# Antibody Fv variants against a cytoplasmic protein

The antibody Fv covers a mostly helical surface of its target, a cytoplasmic protein, where alanines and larger hydrophobic residues lie alongside glutamates and adjoining loops. The target sequence may represent a single domain of the protein.

Target: MQTFLPHASFAASAAVLDPRRLGKQRVEALQVLRAITVPDYGWRHHPAAKMWRGYVPALTAYSLAVTDAWIEAGYADTVRPQLLAFAPEVDGVAQADLELPPWIGDEAVHRSHRSNLVRKDPEFYGPLFPEVPPDLPYVWPPATR

Starting Fv: VH: QVQLQESGPGLVKPSETLSLTCTVSGFSVSNAILHWVRQAPGKGLEWLGVIFPDGKTNYNTPFTSRLTISVDTSKNQFSLKLSSVTAADTAVYYCARTIAITIFHWGQGTLVTVSS VL: EIVLTQSPDFQSVTPKEKVTITCRASQSVSDRLHWYQQKPDQSPKLLIKHANQLASGIPSRFSGSGSGTDFTLTINSLEAEDAATYYCQQDKSSPYTFGQGTKLEIK

All structures and binding effects described here are computed predictions rather than measurements. Numbering is sequential along each chain and follows no antibody scheme, and binder residues are marked VH or VL. Each variant is made from, and compared with, the best design so far, called the parent sequence.

## 1. VH R97T with VL R32S and K49L

Combining VH R97T with VL R32S and K49L is expected to reduce affinity. In the parent sequence, VH Arg97 forms a salt bridge with target Glu72, VL Arg32 rests against target Phe124, and VL Lys49, a framework residue, contacts target Tyr75 and hydrogen-bonds to the backbone of target Ala73.

The variant cannot be placed reliably on the target. Removing three positive charges near an acidic surface is a plausible cause, but no single mutation can be blamed.

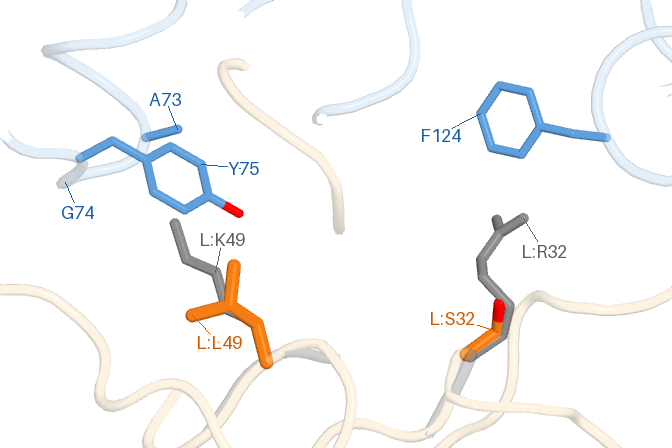
VL K49L and R32S, overlaid on the parent pose near target Ala73, Tyr75 and Phe124, with old side chains gray, new ones orange and target residues blue. The close-ups each come from a single predicted structure, whose polar contacts are dashed; the text goes by what most predictions agree on, which may be fewer bonds.

## 2. VH K56L

With VH K56L, the modelled interaction gets weaker. The CDR-H2 lysine lies against target Pro130, whereas the leucine variant has no dependable pose. Hydrophobic character alone seems insufficient here, and the length or charge of lysine may matter. The parent sequence is kept.

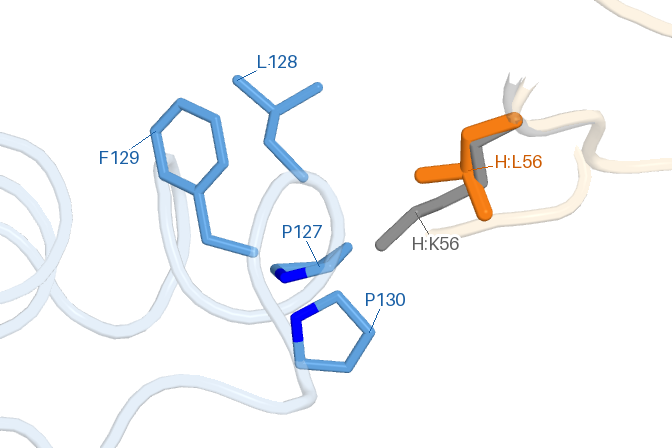
VH K56L, overlaid on the parent pose beside target Pro127 to Pro130.

## 3. VH N31M

The VH N31M variant is expected to be a weaker binder and is set aside. In CDR-H1, the asparagine hydrogen-bonds to target Ser9 and fits against target Ala11 and Ala12. The methionine's contacts are uncertain, but a longer, nonpolar side chain is unlikely to replace that hydrogen bond.

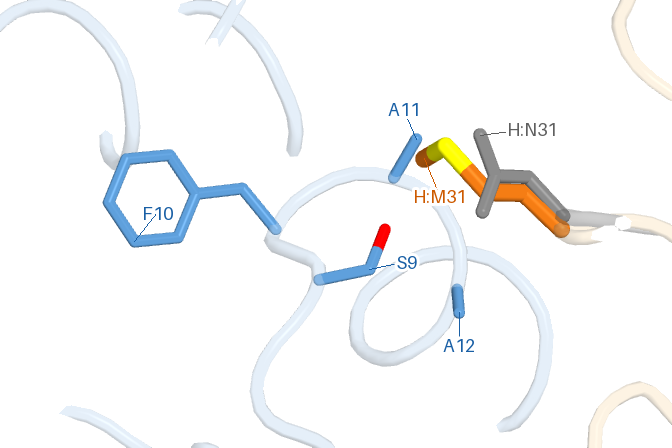
VH N31M, overlaid on the parent pose beside target Ser9 to Ala12.

## 4. VH K56R

VH K56R is expected to enhance affinity greatly. Arginine lies against target Pro130 just as lysine does, so the contacts do not explain the size of the gain. It keeps the positive charge and adds a flat guanidinium group with more hydrogen-bond donors, which may suit this target loop. The variant becomes the parent sequence.

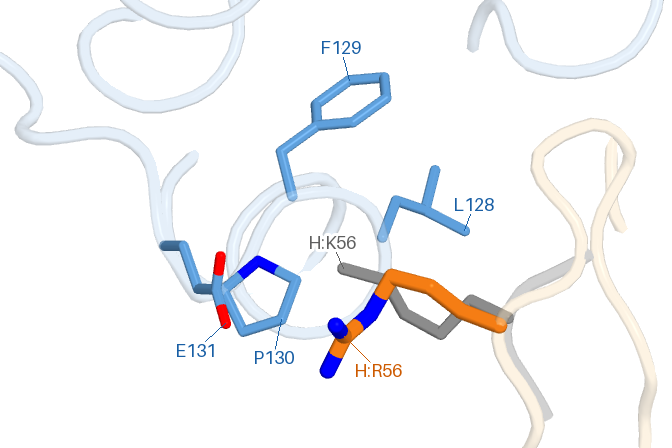
VH K56R beside target Leu128 to Glu131.

## 5. VH D54Y

VH D54Y leaves the modelled interaction essentially unchanged. The CDR-H2 tyrosine keeps the aspartate's contact with target His7 and adds a hydrogen bond to the backbone of target Ser9. The new bond brings no clear benefit, perhaps because it only replaces bonds to water, and the mutation is not carried forward.

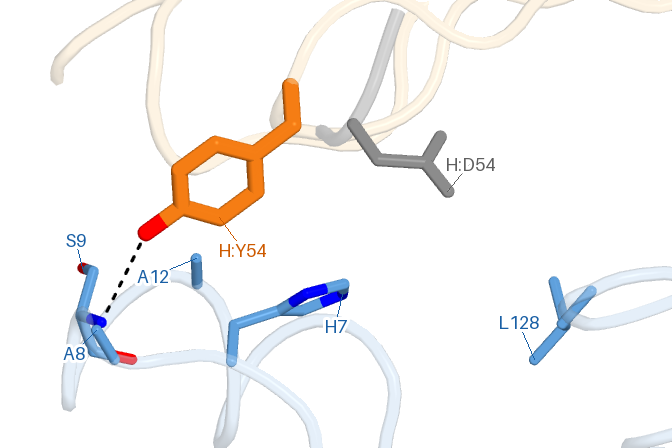
VH D54Y with target His7, Ser9, Ala12 and Leu128.

## 6. VL R32F

The VL R32F variant is far inferior by the score. Both the old and the new CDR-L1 side chains lean on target Phe124, so no lost contact accounts for the result. Two aromatic rings can pair well, but arginine also supplies a positive charge near target Glu123, which may be more valuable. The arginine stays.

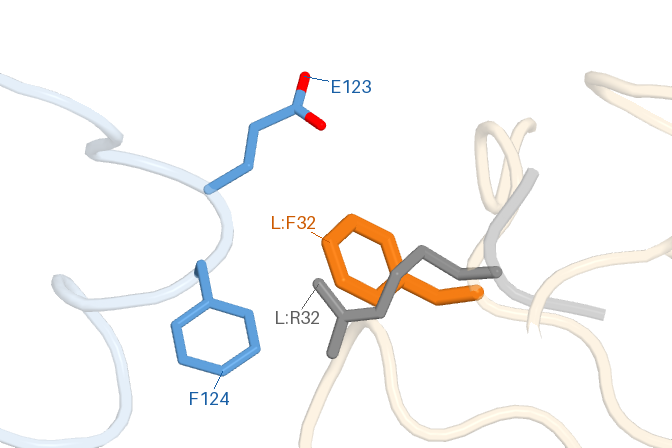
VL R32F with target Glu123 and Phe124.

## 7. VH S30M, N31Y and I33M

Together, VH S30M, N31Y and I33M are expected to reduce affinity sharply, and none is kept. In the parent CDR-H1, VH Ser30 grazes target Ala12, VH Asn31 bonds to target Ser9, and VH Ile33 contacts target Val16.

No trustworthy pose emerges for the variant. The longer side chains may crowd the target helix, although their individual effects cannot be separated.

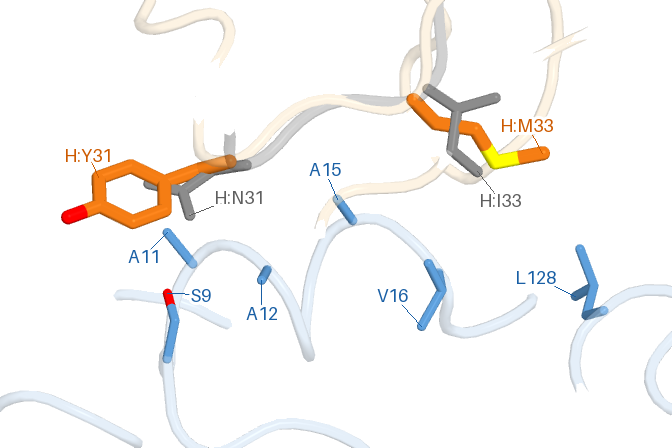
VH N31Y and I33M with target Ser9, Ala11, Ala12, Ala15 and Val16.

## 8. VH I99L

The modelled interaction gets weaker with VH I99L. At this CDR-H3 position, both isomers sit against target Glu72 and Ala73, leaving the difference unexplained by contacts. Moving the branch point away from the β-carbon may alter the local fit or the loop's shape. The parent sequence is unchanged.

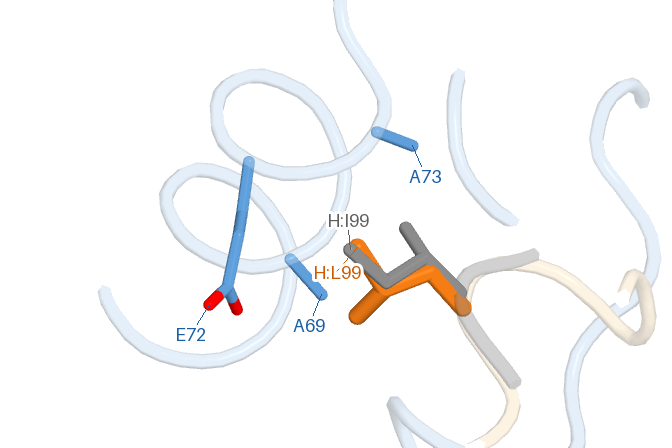
VH I99L with target Ala69, Glu72 and Ala73.

## 9. VH N31W with VL R32F and Q53M

A variant carrying VH N31W with VL R32F and Q53M is expected to be a much weaker binder and is dropped. It replaces the side chains that hydrogen-bond to target Ser9 (VH Asn31) and target Tyr75 (VL Gln53, in CDR-L2), as well as the arginine on target Phe124.

Its binding geometry is unresolved. Because VL R32F is strongly unfavorable alone, the result says little about the other two mutations.

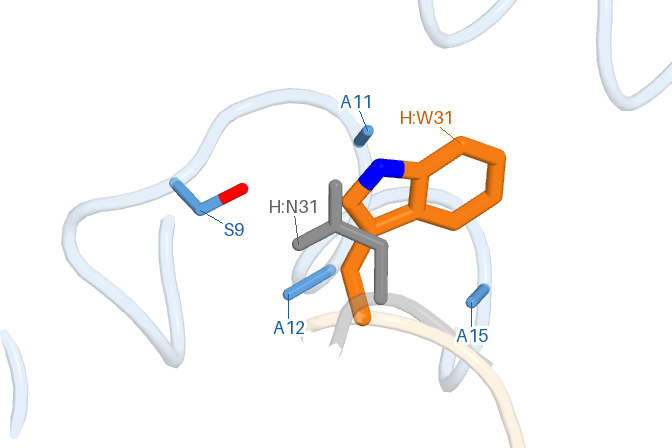
VH N31W, overlaid on the parent pose near target Ser9, Ala11, Ala12 and Ala15.

## 10. VH N31D and I33V with VL Q53E

When VH N31D and I33V are combined with VL Q53E, the modelled interaction gets stronger. VH Asp31 preserves the hydrogen bond to target Ser9 and the fit against target Ala11 and Ala12, while VL Glu53 still bonds to target Tyr75. Carboxylates are good acceptors for hydroxyl groups and are close in size to the amides they replace, which may explain the gain.

There are possible costs. VH Val33 only brushes target Ala15 and Val16, loosening the isoleucine's contact with the latter, and VH Asp54 now lies near the like charge of target Glu131. All three mutations enter the parent sequence, with their separate contributions unknown.

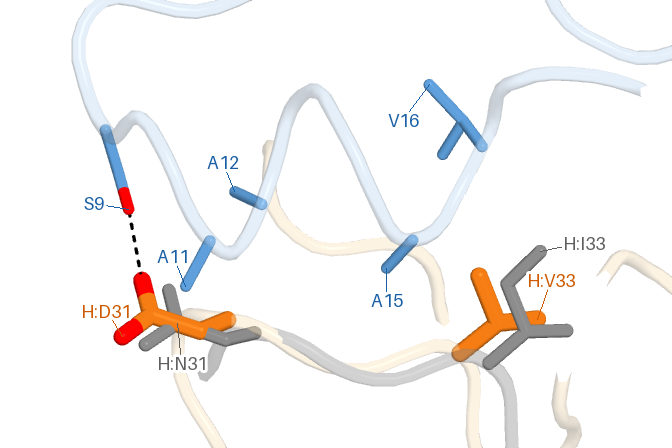
VH N31D and I33V with target Ser9, Ala11, Ala12, Ala15 and Val16.

## 11. VL R32L

VL R32L is expected to reduce affinity substantially and is not retained. Leucine scarcely reaches target Phe124, against which arginine rests. Elsewhere, VH Val33 settles against target Ala15 and VL His50 gains a hydrogen bond to target Tyr75, but these do not compensate. Taken with VL R32F, this suggests that the site favors a long, positively charged side chain over a hydrophobic one.

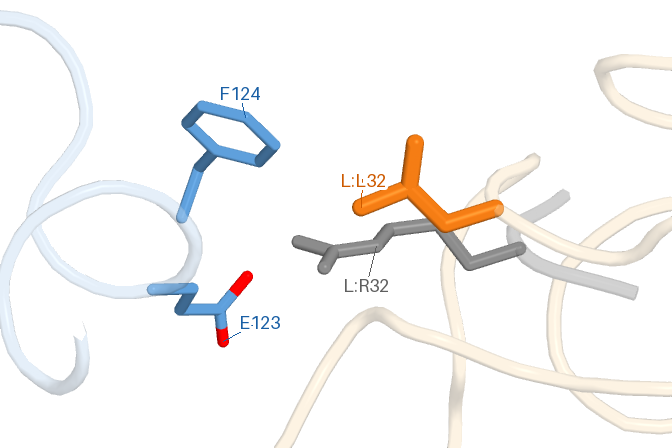
VL R32L with target Glu123 and Phe124.

## 12. VH T98I

By the score, VH T98I is far inferior to the parent sequence. Either residue makes only marginal contact with target Ala15, and the differences appear elsewhere. VH Pro53 loses its contact with target Val16, and VH Arg56 its contact with target Pro130. Meanwhile, VH Ile99 gains a contact with target Ala69, and VL His50 bonds to target Tyr75.

These scattered changes suggest that the threonine helps set the shape of CDR-H3 and the seating of the Fv. It remains in place.

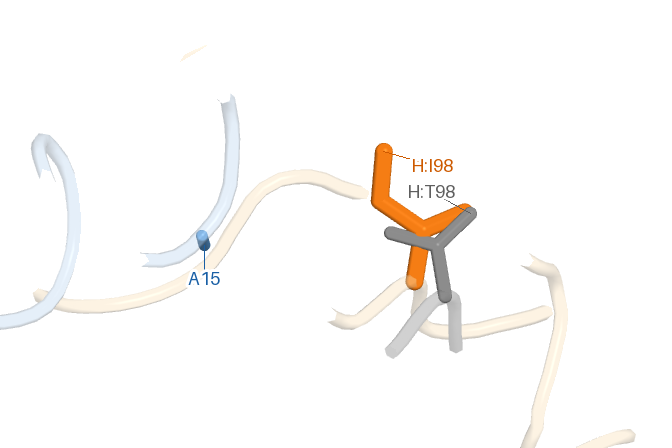
VH T98I beside target Ala15.

## 13. VH D31L and A32S with VL E53I

The modelled interaction gets much weaker with VH D31L and A32S plus VL E53I. The leucine and isoleucine side chains cannot make the parent's hydrogen bonds to target Ser9 and Tyr75, and serine adds a hydroxyl where VH Ala32 lightly touches target Ala15.

Loss of those bonds is a reasonable explanation, but the variant's pose is uncertain and the mutations are not tested separately. The parent sequence stands.

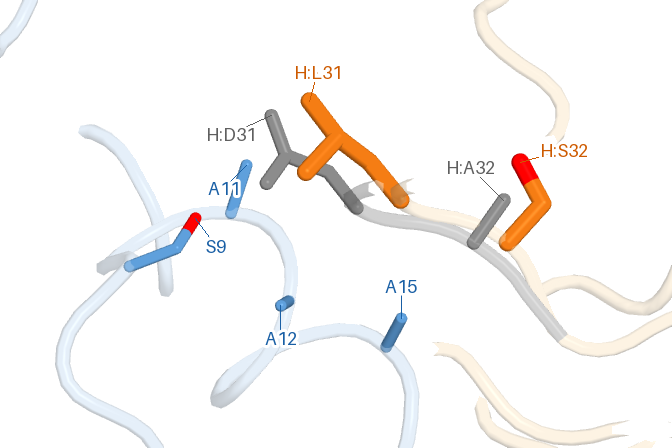
VH D31L and A32S with target Ser9, Ala11, Ala12 and Ala15.

## 14. VH I99V

The VH I99V variant is expected to be a stronger binder, and the mutation is kept. Valine maintains the contacts with target Glu72 and Ala73, so these do not reveal the cause. It is β-branched like isoleucine but one carbon smaller. Since leucine fares worse than isoleucine, the position appears to prefer a compact, β-branched residue.

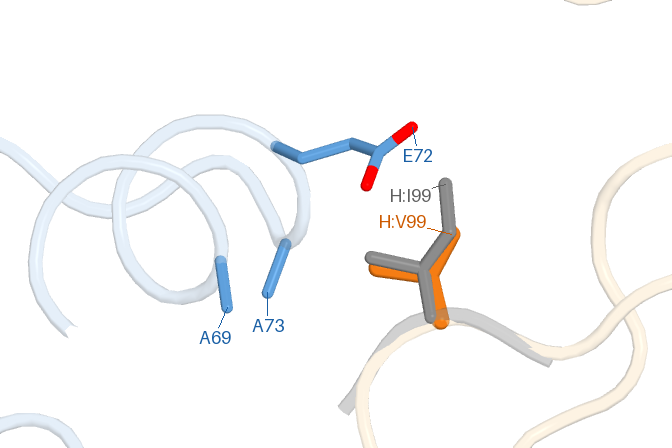
VH I99V with target Ala69, Glu72 and Ala73.

## Final design and target preferences

The best design carries VH N31D, I33V, K56R and I99V together with VL Q53E. It is expected to be a much stronger binder than the starting Fv, and its interface is modelled with confidence.

Final Fv: VH: QVQLQESGPGLVKPSETLSLTCTVSGFSVSDAVLHWVRQAPGKGLEWLGVIFPDGRTNYNTPFTSRLTISVDTSKNQFSLKLSSVTAADTAVYYCARTVAITIFHWGQGTLVTVSS VL: EIVLTQSPDFQSVTPKEKVTITCRASQSVSDRLHWYQQKPDQSPKLLIKHANELASGIPSRFSGSGSGTDFTLTINSLEAEDAATYYCQQDKSSPYTFGQGTKLEIK

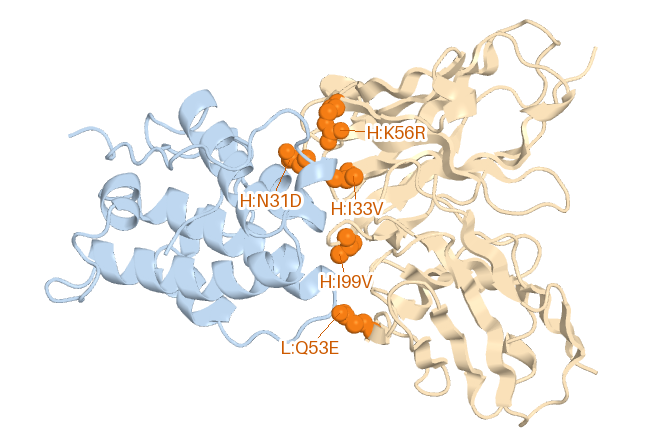
The final complex, with the target pale blue, the binder pale orange and side chains that differ from the start shown as orange spheres.

The predictions favor arginine at two positions. VH Arg56 gives the clearest single gain, lying against target Pro130 and, in the final model, hydrogen-bonding to the backbone of target Leu128. VL Arg32, on target Phe124, is far superior by the score to either hydrophobic replacement. Compact valine is preferred at VH 99, and threonine over isoleucine at VH 98. The hydroxyls of target Ser9 and Tyr75 appear best served by hydrogen-bond acceptors at VH 31 and VL 53, although the support for aspartate and glutamate comes from a combined variant.

Other modelled contacts are not tested individually. VH Arg97 and VL Lys92 form salt bridges with target Glu72 and Glu123, respectively, and VL Lys49 bonds to the backbone of target Ala73. VH Phe52, Pro53, Ala100 and Ile101 cover the nonpolar surface formed by target Ala12, Val16, Pro19, Phe124 and Leu128.

Overall, the predictions favor keeping this hydrophobic cover and its charged, hydrogen-bonding surroundings, refined by conservative mutations. They disfavor large or nonpolar residues at VH 31, extra bulk at VH 98, leucine at VH 99, and the exchange of interface arginines or lysines for hydrophobic side chains.